The target is a DUF3617 family protein from Alphaproteobacteria.

Target sequence: MKRVTGRAGTVALITAAALIAGNLPAAAESPFANLAGTWSGQGKVRLEGGKSEAIRCKAYYTTSDGGSGLGMAIRCASAANKIEMRANLSYANGSVSGSWEERTYNAAGQVTGQASSSKLTLKIQGGGLDGNMSVRLGGASQSVSISTTGSTFQGLDLSLSRG

Starting minibinder: DEFEELTAEMKEALAGSMSPDDLNQLGFLMDELTEIAKGGESDLDKHLEENLRILSMIMANPRARELFERFMRAVRRLQ

Folding the sequences together gives this model.
């Protein structure tokens, strides 16, 4: 048993051991650590004119920079549409920043927003698109909601599970 | 599952030379190849042609190349 001073067994009731553990390498304190891995699921894309279409999605997320960086790759398909998106995000002090790319139409732009342990609230801009994205984490589940302005694409709602 | 295990080993071997984005695209490629192996109706050559950058990175790494060759043998075994 160790104290903050680290020597005498006499002060066995001192619980200081937790203080030193805070310097250890295991702490990925950003919400990105819980996103890493493979995700799959389904949802709906919403289109102009009140139309909607079912889609299926697969996603790969890989962390970097000790958990403060996140690479996201998402592919979705329906009978009529494909979506191939990539994003590179950084997290610091509750804030998210980064870039996104949609490969089918060669569009790119910026991501900004906020994150907590279970929720991301993001603004996506560029490529003729202006939108908001919300992500909620529930352990092995993830829900995504996107709303956009100024385009035929009006939104996307996804339910994803690990695997 | 042999495909999942080989994919994980490949990602580990390539982590030092691939970006997070490249590792994600590798995941999609290996998924597509696994689907073909399990009876999917995909065009194998088209998937390989669409992923030439990732394939060149695999072939440039001796360990990843070996794992990919084992993966492709497993794919052909199920064809």
């Amino acid at each position: 048993m160790k104290r903050v001073t680290g020597r005498a067994g006499t002060v066995a009731l001192i619980t200081a051991a937790a203080l030193i553990a805070g310097n250890l390498p295991a702490a990925a304190e950003s919400p990105f650590a819980n996103l890493a891995g493979t995700w799959s699921g389904q949802g709906k894309v919403r289109l102009e004119g009140g139309k909607s279409e079912a889609i299926r999605c697969k996603a790969y997320y890989t962390t970097s920079d000790g958990g403060s960086g996140l690479g996201m790759a998402i592919r979705c398909a329906s009978a009529a549409n494909k979506i191939e998106m990539r994003a590179n995000l950084s997290y610091a002090n509750g804030s998210v920043s980064g870039s996104w790319e949609e490969r089918t139409y060669n569009a790119a732009g910026q991501v900004t927003g906020q994150a907590s342990s279970s929720k991301l609230t993001l603004k996506i801009q560029g490529g003729g698109l202006d939108g908001n994205m919300s992500v909620r984490l529930g352990g092995a589940s993830q829900s995504v909601s996107i709303s956009t302005t100024g385009s035929t694409f009006q939104g996307l709602d996804l339910s994803l599970s690990r695997g | 599952d042999e495909f999942e295990e080989l994919t994980a080993e490949m990602k580990e071997a390539l982590a030092g030379s691939m970006s997070p984005d490249d590792l994600n695209q590798l995941g999609f490629l290996m998924d597509e190849l696994t689907e073909i192996a399990k009876g999917g109706e995909s065009d194998l050559d088209k998937h390989l042609e669409e992923n030439l950058r990732i394939l060149s990175m695999i072939m440039a790494n001796p360990r990843a190349r070996e794992l990919f060759e084992r993966f492709m043998r497993a794919v052909r075994r199920l064809q």

All structures and binding changes described here are computational predictions, not observations.

## Variant 1: F28Y

The binder's Phe28, in helix 2, packs against target Lys58, Tyr60, Ala73, Ile74 and Arg75. Should F28Y be adopted, the target is predicted to be held far more weakly. No reliable pose emerges, perhaps because this patch cannot accommodate the added hydroxyl.

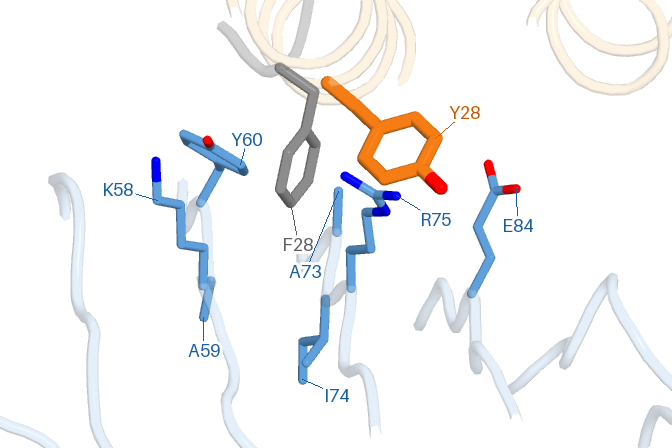
F28Y near target Tyr60, Ala73 and Arg75, with the old side chain gray, the new one orange and target residues blue. Throughout, dashed lines are the polar contacts of just the one model drawn; the text follows the consensus of the predictions, so the two can differ.

## Variant 2: F28L

F28L replaces the same ring with a branched aliphatic side chain. The model flags a possible large affinity loss and cannot place the binder with confidence. With tyrosine also disfavored, the site seems to require phenylalanine's shape as well as its hydrophobicity.

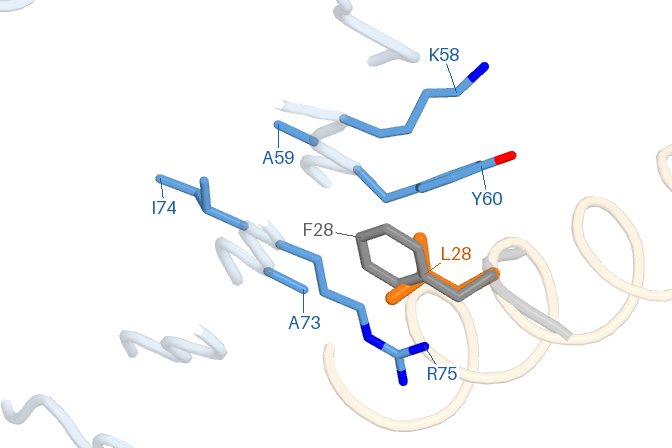
F28L near target Lys58, Tyr60 and Ile74.

## Variant 3: D21Y

The binder's Asp21, in helix 2, only grazes target Asn88. Following D21Y, the binder is predicted to bind much more weakly. Its pose is uncertain, and the bulky ring may crowd the target's strands.

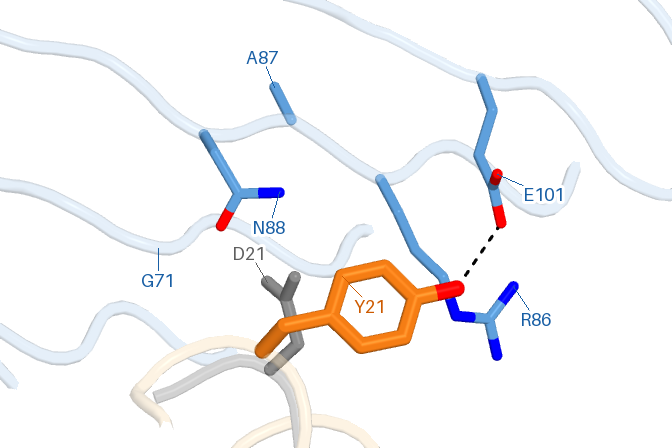
D21Y near target Arg86 and Asn88.

## Variant 4: E32L

The binder's Glu32, in helix 2, forms a salt bridge with target Arg75. With E32L applied, predicted binding is greatly reduced. No dependable pose remains, plausibly because leucine cannot pair with arginine's positive charge.

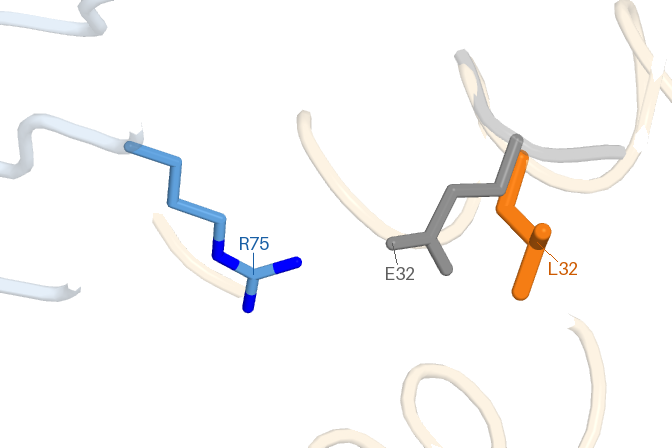
E32L near target Arg75.

## Variant 5: K11V

The binder's Lys11, in helix 1, brushes target Tyr60. Should K11V be adopted, a far weaker hold is expected. The model settles on no convincing pose. So faint a contact does not explain this, though valine's low helix propensity could contribute.

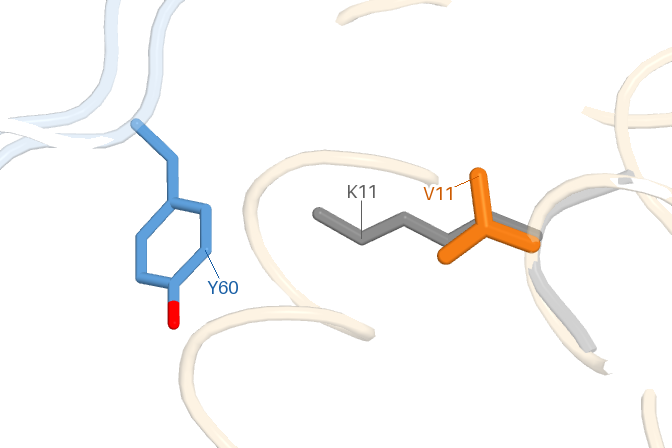
K11V near target Tyr60.

## Variant 6: P20N

The binder's Pro20, in helix 2, rests against target Thr62 and Ser64. P20N is flagged for a possible large loss of predicted affinity. The binder cannot be reliably placed, suggesting that a polar amide fits poorly where the compact ring sat.

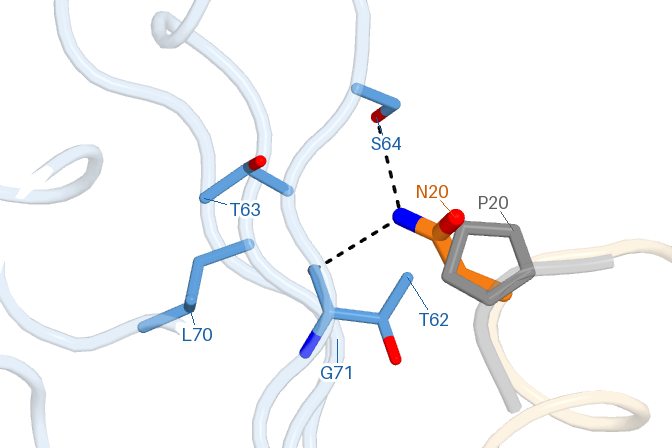
P20N near target Thr62 and Ser64.

## Variant 7: Q25E

The binder's Gln25, in helix 2, hydrogen-bonds to target Arg75 and Arg86 and packs against the latter. Following Q25E, modelled binding is weaker. Yet Glu25 forms salt bridges with target Arg75, Arg86 and Arg103, so the contacts alone do not explain the loss. Stripping water from a charged group may cost more than these pairs return.

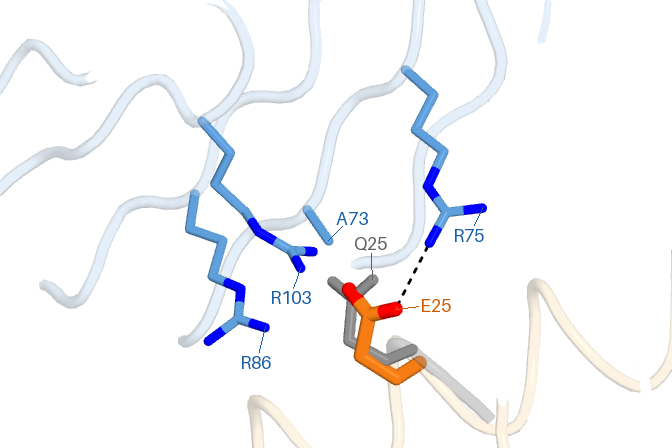
Q25E near target Arg75, Arg86 and Arg103.

## Variant 8: D21K and N24Y

D21K reverses a charge near target Asn88. N24Y replaces the binder's Asn24, in helix 2, which hydrogen-bonds to target Thr62 and the backbone of Tyr60 and Gly71, and packs against Tyr60, Tyr61 and Ala73. With both applied, predicted binding is sharply reduced. No credible pose appears. Lysine may be repelled by target Arg86, or tyrosine may disrupt the hydrogen bonds.

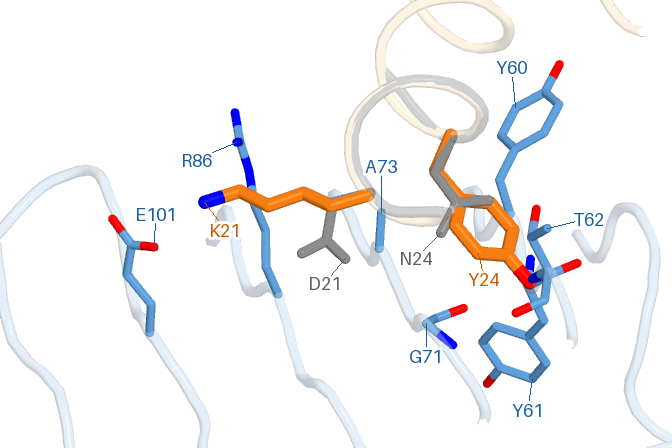
D21K and N24Y near target Tyr60, Thr62 and Arg86.

## Variant 9: M18L

The binder's Met18 lies in a loop and makes no lasting contact with the target. Should M18L be adopted, the target is predicted to be held more tightly, and this variant becomes the running best. Leu18 makes no lasting contact either, so any benefit is probably indirect, perhaps through a steadier loop.

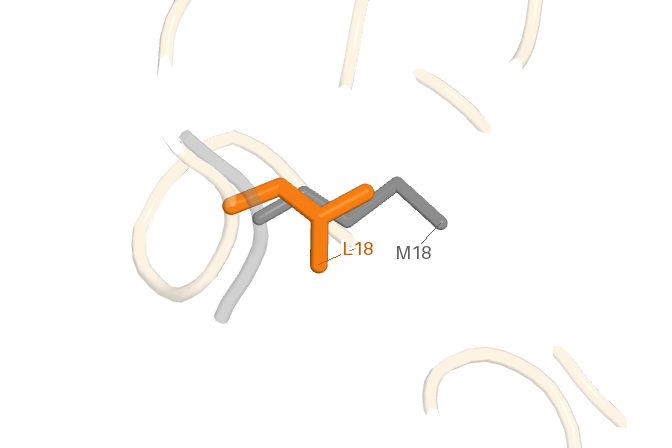
M18L, with no target residue close enough to draw.

## Variant 10: P20A

P20A removes the binder's proline ring from against target Thr62 and Ser64. The model flags a possible lack of effect on affinity, and the mutation is not kept. Ala20 still packs against Thr62, although the binder's Asn24 loses a hydrogen bond to that residue's backbone. Unlike asparagine, a small nonpolar side chain apparently suffices.

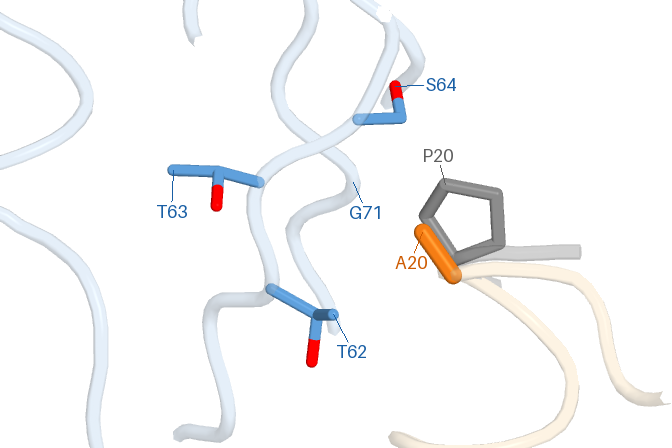
P20A near target Thr62 and Ser64.

## Variant 11: P20G and D21W

In the running best, Pro20 packs against target Thr62 and Ser64, while Asp21 now forms a salt bridge with target Arg86. Following P20G and D21W, predicted binding is far weaker. The pose shifts, Gly20 scarcely reaches Thr62, and Trp21 lies against Arg86. The binder's Asp43 pairs with target Lys82 but nears the like-charged Glu84. Glycine's flexibility, tryptophan's bulk or both could be responsible.

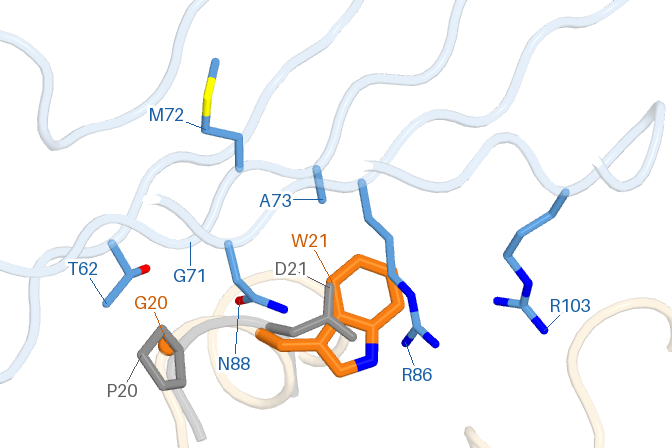
P20G and D21W near target Thr62, Arg86 and Asn88.

## Variant 12: D21N and T34V

D21N neutralizes the binder's aspartate that pairs with target Arg86, and T34V changes a helix 2 threonine with no persistent target contact. With both applied, predicted binding is greatly enhanced, giving a new running best.

Asn21 hydrogen-bonds to target Asn88, while Val34 stays off the interface. The binder's Asp43 gains a salt bridge with target Lys82, and its His47 gains hydrogen bonds to target Arg75 and Glu84, though its Asn24, Gln25 and Phe28 lose some contacts. The interface may benefit from extending in this way, but neither mutation can be credited alone.

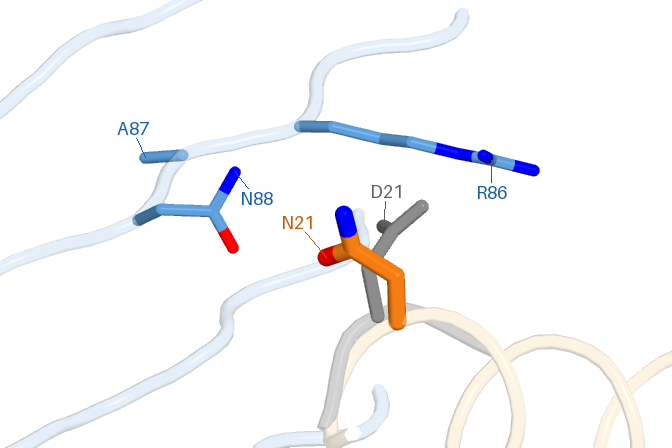
D21N near target Arg86 and Asn88.

## Variant 13: N24I

The binder's Asn24 hydrogen-bonds to target Thr62 and the backbone of Tyr60 and Gly71. Should N24I be adopted, the predicted hold is much weaker. No trustworthy pose is found. Isoleucine's side chain cannot form hydrogen bonds and would probably cover these polar groups without satisfying them.

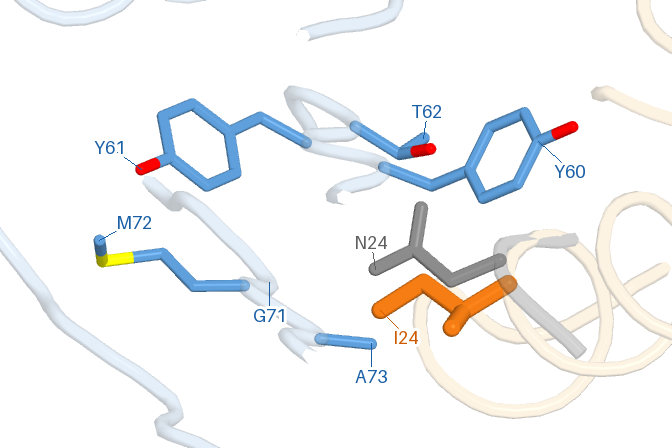
N24I near target Tyr60, Thr62 and Gly71.

## Variant 14: E50A

The binder's Glu50, in helix 3, forms salt bridges with target Arg86 and Arg103. The model flags E50A for a possible large affinity loss. Ala50 has no steady contact, the pose moves, and the binder's Asp43 and His47 lose their polar links to the target. Glu50 therefore seems to anchor this part of the interface.

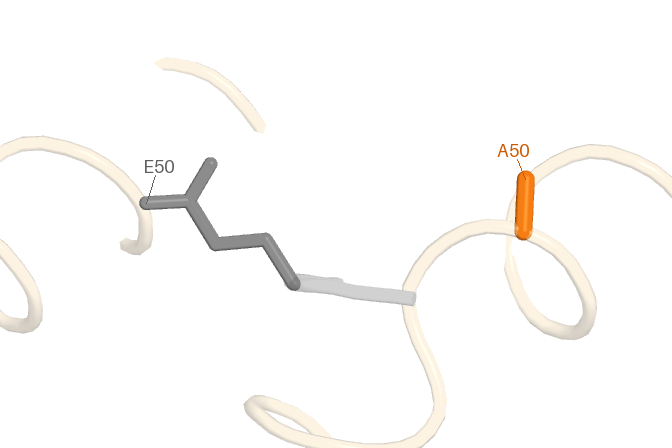
E50A, with no target residue close enough to draw.

## Variant 15: P20H and F28E

The binder's Pro20 sits against target Thr62 and Ser64, and its Phe28 against target Lys58, Tyr60, Ala73 and Arg75. Following P20H and F28E, the binder is expected to bind far more weakly. The pose is unresolved. Earlier variants suggest that either a larger polar residue at 20 or losing the ring at 28 could account for this.

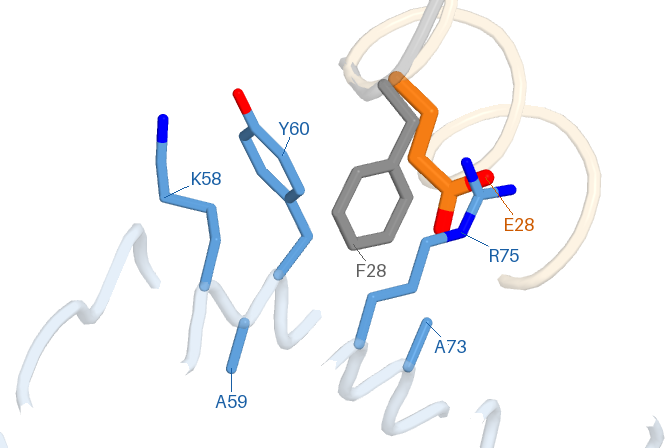
F28E near target Lys58, Tyr60 and Arg75.

## Variant 16: D43W

The binder's Asp43, in a loop, forms a salt bridge with target Lys82. With D43W applied, predicted binding is roughly maintained, and the running best stands. Trp43 packs against target Arg75, Lys82 and Glu84, which may offset the lost charge pair.

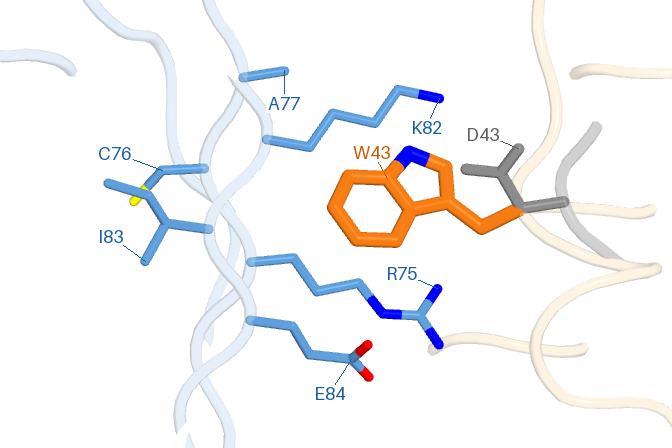
D43W near target Arg75, Lys82 and Glu84.

## Variant 17: E32D

In the running best, Glu32 makes only marginal contact with target Arg75. Should E32D be adopted, a tighter hold is predicted, and the mutation is carried forward. Asp32 restores the salt bridge, presumably because the shorter side chain positions the charge better. The binder's Asn21 and Phe28 gain packing against target Arg86 and Ile74, respectively, while its Gln25 and His47 give up hydrogen bonds to Arg75.

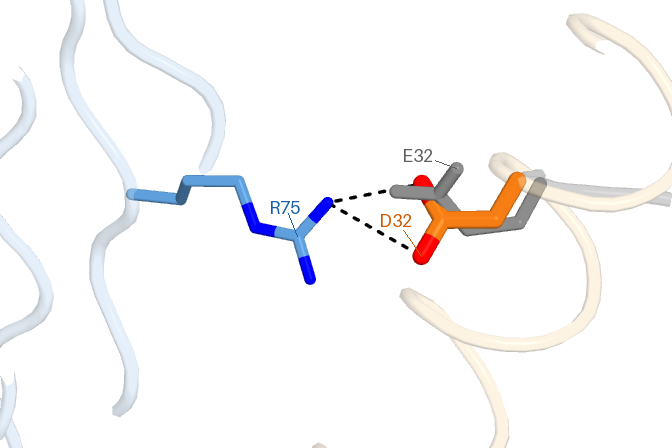
E32D near target Arg75.

## Variant 18: N24K and F28E

The binder's Asn24 hydrogen-bonds to target Tyr60, Thr62 and Gly71, and its Phe28 packs across the patch around target Ala73. Together, N24K and F28E are flagged for a possible large drop in predicted affinity. The model finds no convincing arrangement. Each puts a charge into a closely fitted site, and their effects cannot be separated.

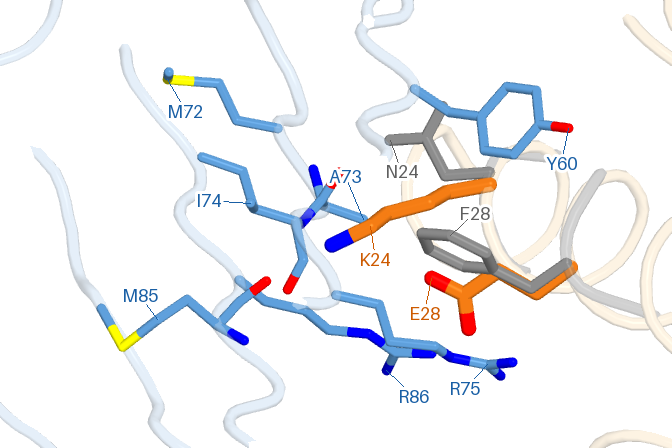
N24K and F28E near target Tyr60, Ala73 and Arg75.

## What the target wants

The best design overall is variant 17, carrying M18L, D21N, E32D and T34V. It has a confidently modelled interface and is predicted to bind far better than the starting design.

Final sequence: DEFEELTAEMKEALAGSLSPNDLNQLGFLMDDLVEIAKGGESDLDKHLEENLRILSMIMANPRARELFERFMRAVRRLQ

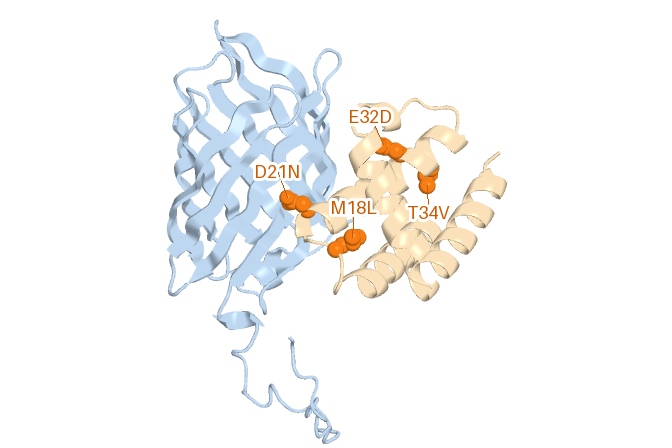
The final complex, with the target pale blue, the binder pale orange and the mutated side chains as orange spheres.

The predictions favor a binder that lays helix 2 against the target's strands, with Asn24 hydrogen-bonding to their backbone and Phe28 covering the patch around target Tyr60 and Ala73. Nearby, they favor proline or alanine at binder position 20, a neutral amide at 25 and probably a small polar residue at 21.

Acids are favored opposite particular positive charges: the binder's Asp32 with target Arg75, and its Glu50 with target Arg86 and Arg103. The binder's Asp31 also pairs with target Lys58, though it is never varied, and position 43 accepts aspartate or tryptophan.

The predictions argue against replacing the binder's Asn24, Phe28 or Glu50, and against bulky rings at 21, an acid at 25, leucine at 32 and valine at 11.